Side-chain replacements in a minibinder against a bacterial putative methyltransferase

The target is a putative methyltransferase protein from bacteria: MPHSHDRQAGADNTYAAVFDAVRRIPAGRVTTYGRIARLIGRPRAARQVGYAMHRCPSGLPWHRVINAQGRISLPAASTAALAQRRRLEEEGVVFIGGKVDLDRFGWPDRD

The starting binder is: QEEEYSEEELEAVADVMGNIVGPDFARKMKEAIKDPRLRRRLQRAANENGDKMDEYFDGGIDPRRARRMRRAYMRAMR

The two are predicted to dock like this:
């Protein structure tokens, strides 16, 4: 673990690591809070990823992050959930019964 | 390990609780975060309810457990 530079930056680096991972999600693909947590080396931090998403800078593709059941985590039929689904559908993601097939649309590949 | 929630993290928790309960709840929590005594109580509630928050992000939370979480935060804001 590199502690060489700035101990204070460690907590900020966690949010930065989440945002960097979100930037890399391709259009037409989705990922989950747990997959992001594993990508950044914190496999048990799914809720921390979710908290970071509520502070996500504008312009990041936060809409490509969904829960492990393949569903949008926001309340169904809410304005925000419908907007997220529409953005994903515009990118080619398919919902069947409110659920996305993570084998087909999940990122990163190679389960 | 238990984490010390920063004020920014507690505001994110408040936003999530607003999605679960309603936006007025988020506003109440954000006001409470400004008071150091209530903030410490909110931090404890967040640590004690991390499992329920993980459930929420894993695929949804059982309504009874969501109500228990809401009540814990309400008590913290007393």
């Amino acid at each position: 673990m590199p502690h060489s530079h700035d101990r204070q930056a460690g907590a900020d680096n966690t949010y930065a690591a989440v945002f960097d991972a979100v930037r890399r999600i391709p259009a037409g693909r989705v990922t989950t809070y747990g997959r992001i947590a594993r990508l950044i080396g914190r496999p048990r931090a799914a809720r921390q990823v979710g908290y970071a998403m509520h502070r996500c800078p504008s312009g990041l593709p936060w809409h490509r992050v969904i829960n492990a059941q393949g569903r949008i985590s926001l309340p169904a039929a809410s304005t925000a959930a419908l907007a997220q689904r529409r953005r994903l559908e515009e990118e080619g993601v398919v919902f069947i019964g409110g659920k996305v097939d993570l084998d087909r649309f999940g990122w990163p590949d190679r389960d | 390990q238990e984490e010390e929630y920063s004020e920014e993290e507690l505001e994110a928790v408040a936003d999530v609780m607003g999605n679960i309960v309603g936006p007025d709840f988020a506003r109440k929590m954000k006001e409470a975060i400004k008071d150091p005594r209530l903030r410490r109580r909110l931090q404890r509630a967040a640590n004690e309810n991390g499992d329920k928050m993980d459930e929420y992000f894993d695929g949804g939370i059982d309504p009874r457990r969501a109500r228990r979480m809401r009540r814990a935060y309400m008590r913290a804001m007393r």

All structures and outcomes here are inferred from computational predictions rather than measured.

What do the binder replacements Val16Leu and Asp54Tyr do to affinity for the target?

Prediction: They lower it sharply. In the starting binder, Val16 in helix 1 rests against target Tyr51 and His54, while Asp54 in helix 3 forms a salt bridge with target Arg47. The variant cannot be placed reliably. Lost charge pairing or added bulk could be responsible, and the starting design remains the current lead.

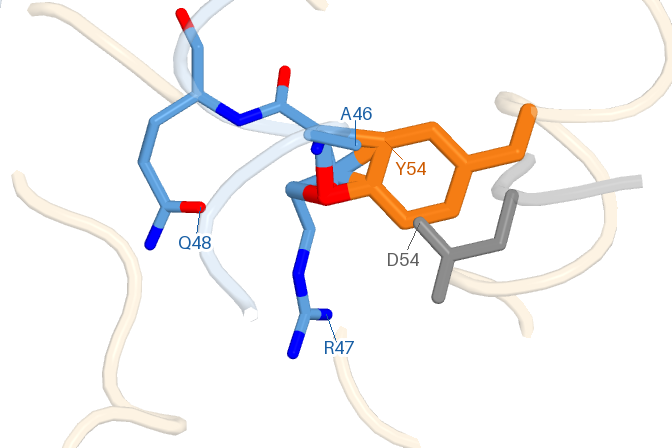
Asp54Tyr is shown with the old side chain in gray, the new one in orange, and target Ala46, Arg47 and Gln48 in blue. In every panel, a dashed line is a polar contact in that particular model; the text counts only contacts that most of the models share.

Does binding survive Glu3His and Ala12Met intact?

Prediction: Yes, essentially intact. In the binder's opening loop, His3 loses the hydrogen bond Glu3 makes to target Gln48. Met12 in helix 1 keeps alanine's contact with target Tyr51 and adds Tyr15 and Arg55, but binder Tyr5 no longer leans on that Tyr51. Gains and losses may cancel, and neither replacement is kept.

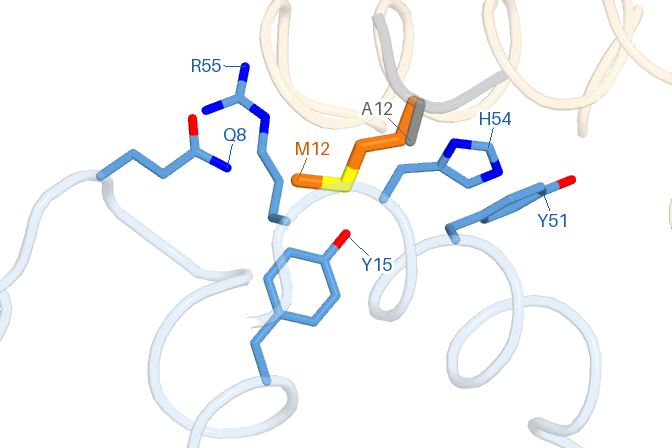
Ala12Met appears with target Tyr15, Tyr51, His54 and Arg55.

Can Val16His and Phe57Asn be regarded as beneficial for engagement of the target?

Prediction: No, they are highly detrimental. Binder Phe57 in helix 3 nestles among target Tyr33, Arg47, Gly50 and Tyr51, and binder Val16 covers target Tyr51 and His54. With both made polar, no dependable binding arrangement emerges, probably because hydrophobic packing is lost. The current lead stands.

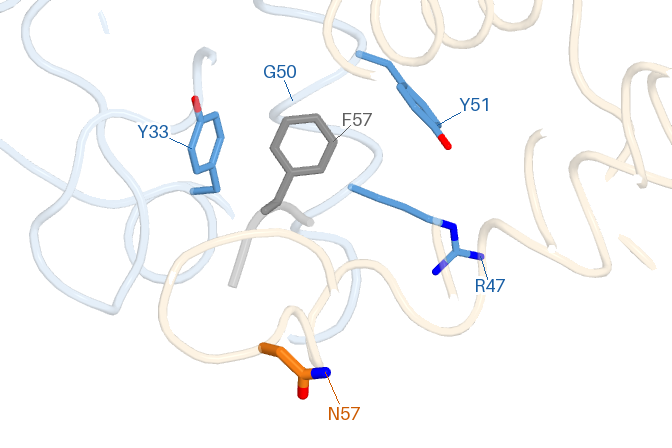
Phe57Asn is laid onto the earlier pose beside target Tyr33, Arg47, Gly50 and Tyr51.

What do Tyr5Leu and Met53Phe do to the binder's affinity?

Prediction: They lower it greatly, leaving the binder's position uncertain. Binder Tyr5 hydrogen-bonds to target Arg47 and touches Tyr51, and Met53 in binder helix 3 lies against the same pair. Leucine has no hydroxyl, and a rigid ring may fit less well than flexible methionine. Both are discarded.

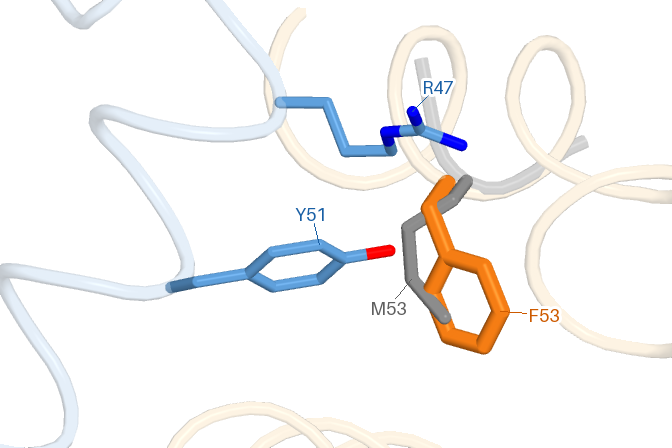
Met53Phe is shown with target Arg47 and Tyr51.

Does binding survive Glu9Thr and Asp58Glu intact?

Prediction: Yes, and it improves greatly. In binder helix 1, Glu9 only grazes target Tyr15 and Gln48, whereas Thr9 hydrogen-bonds to target Tyr15 and packs against Tyr51. In helix 3, Asp58 skims target Asn67, Ala68 and Gln69, whereas Glu58 rests on target Ala46 and forms a backbone-to-backbone hydrogen bond with Ala68. Both helices seem to seat more closely, outweighing the loss of binder Glu3's bond to target Gln48, though the credit cannot be divided. This variant becomes the current lead.

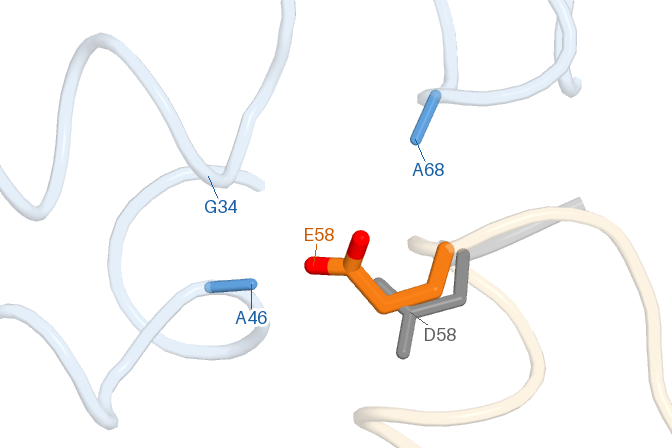
Asp58Glu appears with target Gly34, Ala46 and Ala68.

Can Ala12Phe and Val13Met be regarded as beneficial for engagement?

Prediction: No, they are strongly detrimental. These helix 1 positions keep their target partners, Tyr51 and His54 for position 12 and Tyr51 for position 13. However, binder Glu8 loses its packing and salt bridge with target Arg55, and binder Thr9 its bond to target Tyr15. The larger side chains may displace the helix, and neither is kept.

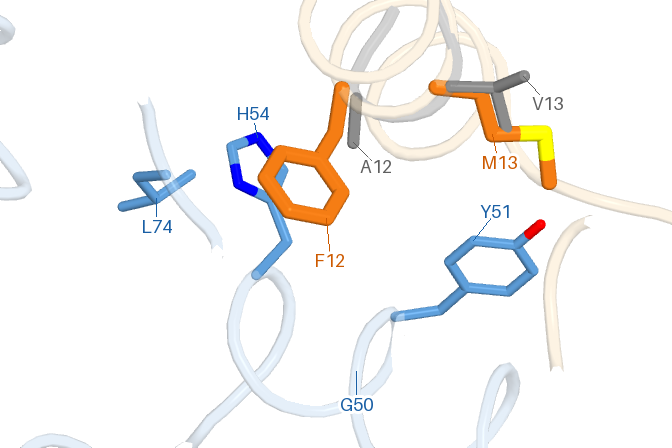
Ala12Phe and Val13Met are shown near target Tyr51 and His54, with the old binder laid onto the new pose.

What do Glu7Pro and Glu8Asp do to the binder's affinity?

Prediction: They raise it. Binder position 7 has no lasting target contact before or after, and Asp8 merely brushes target Arg55, with which Glu8 forms a salt bridge. The contacts do not explain the gain, although proline and aspartate often suit the start of a helix and may steady helix 1. Both join the current lead.

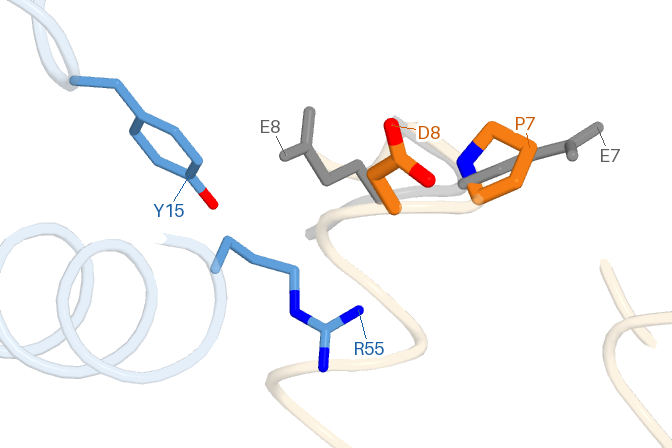
Glu7Pro and Glu8Asp appear with target Tyr15 and Arg55.

Does binding survive Ala12Leu and Gly50Ser intact?

Prediction: No, it weakens. Binder Leu12 adds target Tyr15 and His54 to alanine's contacts with Tyr51 and Arg55. Ser50 in binder helix 3 presses on target Arg47, which glycine hardly reaches. Yet binder Thr9 loses its bond to target Tyr15, suggesting that the extra packing disturbs a more useful contact. The current lead is unchanged.

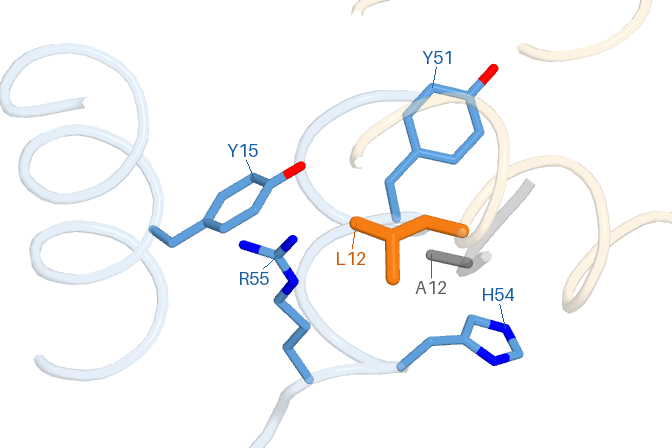
Ala12Leu is shown among target Tyr15, Tyr51, His54 and Arg55.

Can Met53Phe and Arg78Gln be regarded as beneficial for engagement?

Prediction: No, they are highly detrimental. Like methionine, binder Phe53 contacts target Arg47 and Tyr51. But binder Glu4 loses its salt bridge to target Arg47 and hydrogen bond to Gln48, and binder Ala12 parts from target Arg55. The binder's terminal residue 78 makes no stable contact in either form, so the ring is the likelier cause. Neither is retained.

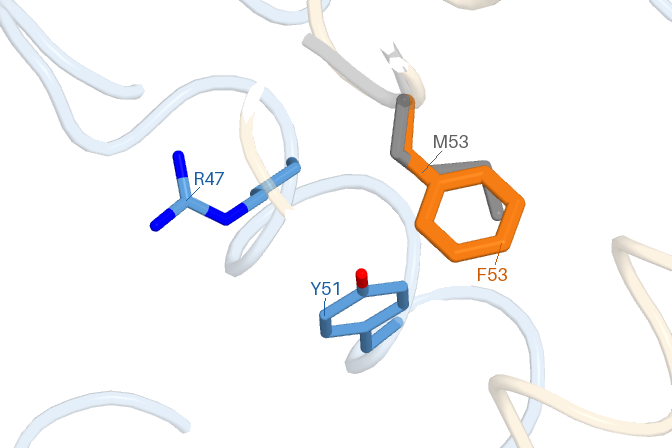
Met53Phe appears beside target Arg47 and Tyr51.

What do Asn19Asp and Arg65Gln do to the binder's affinity?

Prediction: Nothing meaningful; modelled affinity holds steady. Position 19 in binder helix 1 trades target Pro75 for neighbouring Leu74, apparently an even exchange. Position 65 in helix 4 has no persistent target contact either way. The current lead stays.

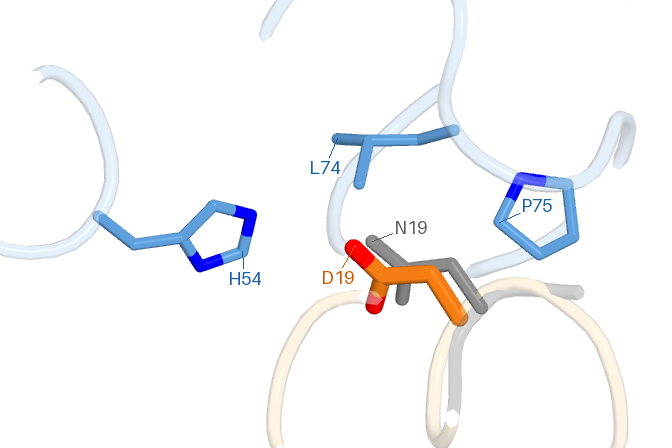
Asn19Asp is shown with target His54, Leu74 and Pro75.

Does binding survive Asp15Glu and Gly50Ala intact?

Prediction: Yes, it stays about the same. In binder helix 1, the longer Glu15 keeps aspartate's packing against target His54, adding a hydrogen bond to it and a salt bridge to target Arg55. Binder Ala50 meets target Arg47 more fully than glycine. The cost of stripping water from polar groups may offset these additions, and neither replacement is carried forward.

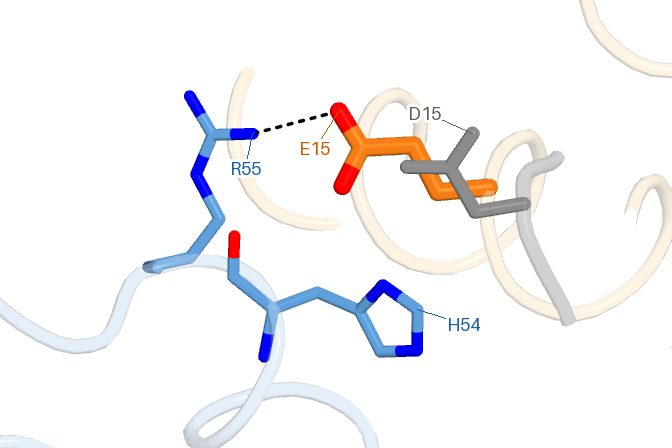
Asp15Glu appears with target His54 and Arg55.

Can Thr9Glu and Met53Phe be regarded as beneficial for engagement?

Prediction: No, they are severely detrimental, and no convincing complex forms. This step removes the threonine that engages target Tyr15 and Tyr51, and the methionine lying against target Arg47 and Tyr51. The starting binder docks with Glu9, which casts further suspicion on Phe53 without isolating it. Both are dropped.

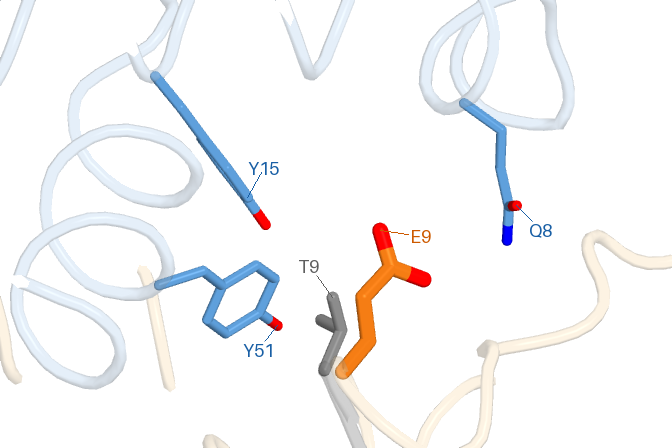
Thr9Glu is shown with target Gln8, Tyr15 and Tyr51.

What do Asp54Ala and Glu58Leu do to the binder's affinity?

Prediction: They lower it steeply, and the variant has no reliable placement. Binder Asp54 pairs with target Arg47 and hydrogen-bonds to the target backbone at Ala46 and Arg47, which alanine's methyl group cannot do. Leucine may also unsettle binder Glu58's contacts with target Ala46 and Ala68. The current lead holds.

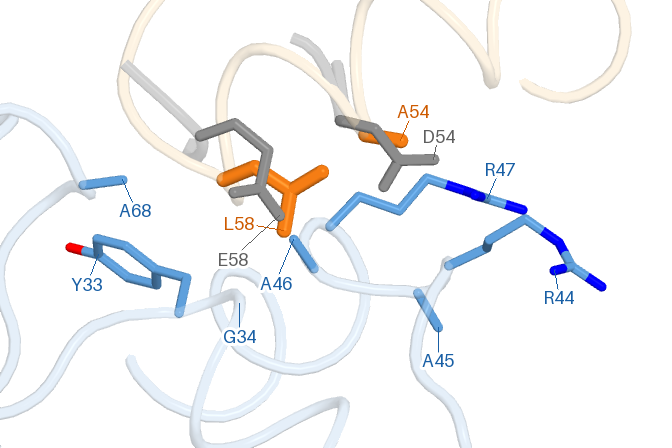
Asp54Ala and Glu58Leu are laid onto the earlier pose near target Ala46, Arg47 and Ala68.

Does binding survive Tyr5Arg and Glu58Pro intact?

Prediction: No, it weakens drastically, with no trustworthy docking. Arginine puts a positive charge where binder Tyr5 meets target Arg47 and Tyr51, perhaps causing repulsion. Proline lacks a backbone amide hydrogen and may distort helix 3 where Glu58 bonds to the backbone of target Ala68. Neither is adopted.

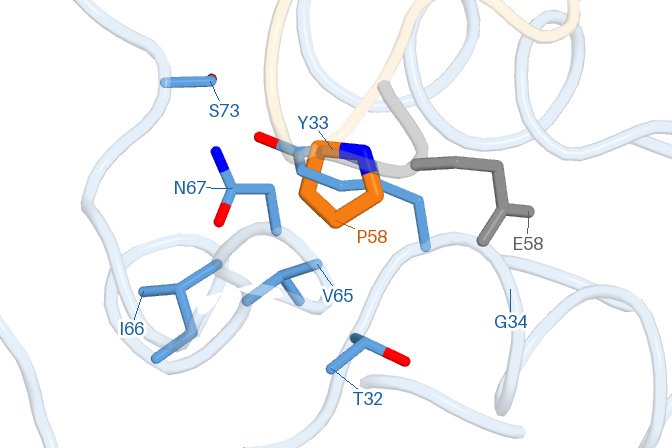
Glu58Pro is laid onto the earlier pose with target Tyr33, Gly34, Asn67 and Ser73.

Can Thr9Leu and Glu58Thr be regarded as beneficial for engagement?

Prediction: No, they are strongly detrimental. Binder Leu9 still touches target Tyr51 but has no hydroxyl for Tyr15. Binder Thr58 scarcely reaches glutamate's partners, target Ala46 and Ala68. In the binder's loop, Glu3 regains target Gln48, but Glu4 and Tyr5 lose their polar links to the target. Both helices probably sit less securely, and the current lead remains.

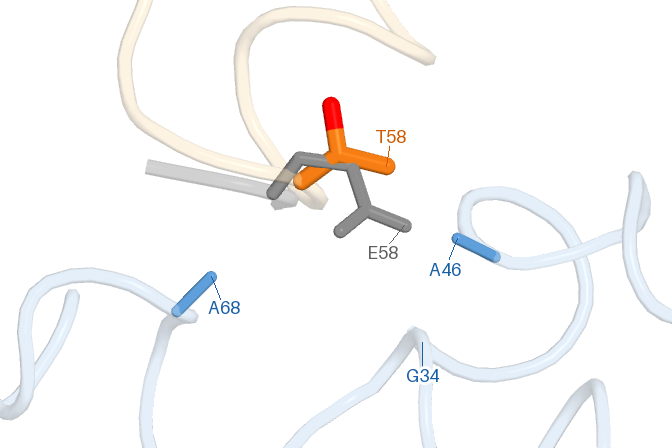
Glu58Thr appears with target Gly34, Ala46 and Ala68.

What do Phe57Thr and Gly59Leu do to the binder's affinity?

Prediction: They lower it greatly, leaving the complex poorly defined. Threonine is probably too small to replace binder Phe57 against target Tyr33, Ala46, Arg47 and Gly50. Leucine may also strain the binder loop where Gly59's backbone bonds to target Gln69. Both are set aside.

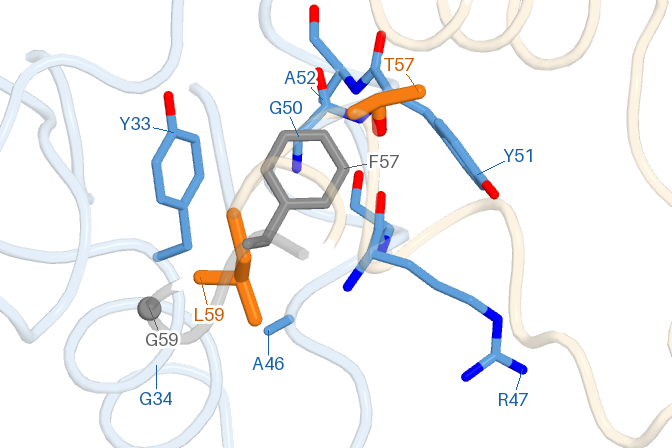
Phe57Thr and Gly59Leu are laid onto the earlier pose near target Tyr33, Ala46, Arg47 and Gly50.

Does binding survive Thr9Tyr and Ala12Asp intact?

Prediction: No, it weakens. Binder Tyr9 lies against target Tyr15 and Tyr51 without threonine's hydrogen bond. Binder Asp12 keeps alanine's contacts, bonds to target Tyr15, touches His54 and pairs with Arg55. However, binder Glu4 loses target Arg47 and Gln48, and binder Asp54 loses its bond to target Ala46. These losses seem to dominate, so neither replacement is kept.

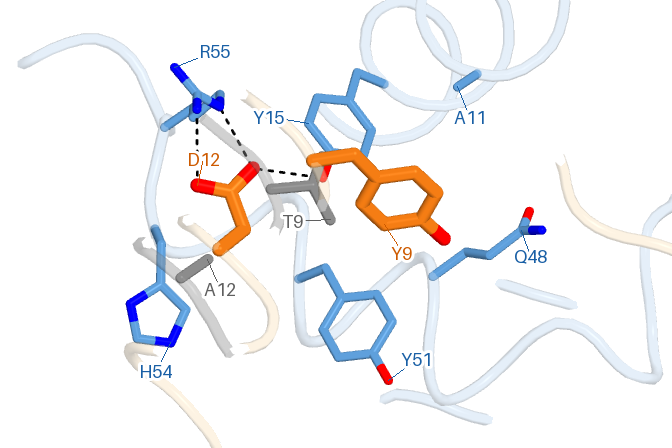
Thr9Tyr and Ala12Asp appear with target Tyr15, Tyr51, His54 and Arg55.

The best design overall carries Glu7Pro, Glu8Asp, Glu9Thr and Asp58Glu, and is predicted to bind far better than the starting binder: QEEEYSPDTLEAVADVMGNIVGPDFARKMKEAIKDPRLRRRLQRAANENGDKMDEYFEGGIDPRRARRMRRAYMRAMR

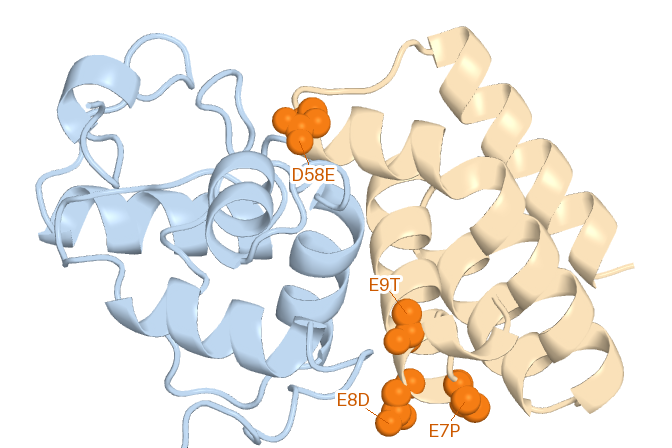
The whole final complex shows the target in pale blue, the binder in pale orange, and side chains that differ from the start as orange spheres.

The predictions favor a binder that surrounds target Arg47 and Tyr51 with two helices and a loop, although paired replacements leave individual roles inferred. On binder helix 1, they favor a small hydroxyl-bearing residue, Thr9, facing target Tyr15, with compact, nonpolar Ala12, Val13 and Val16 over target Tyr51. On helix 3, they favor flexible Met53, acidic Asp54 at target Arg47, aromatic Phe57 beside target Tyr33, and Glu58 against target Ala46 and Ala68, followed by the binder's loop residue Gly59. Binder Glu4 and Tyr5 add a carboxylate and a polar ring near target Arg47.

The predictions disfavor phenylalanine at binder position 53, small polar residues at 57, loss of the acids at 54 and 58, and added bulk at 12 once Thr9 is present. Binder positions 3, 15, 19 and 65 tolerate the replacements tried. Extra contacts alone do not raise expected affinity, especially when they cost existing hydrogen bonds and salt bridges.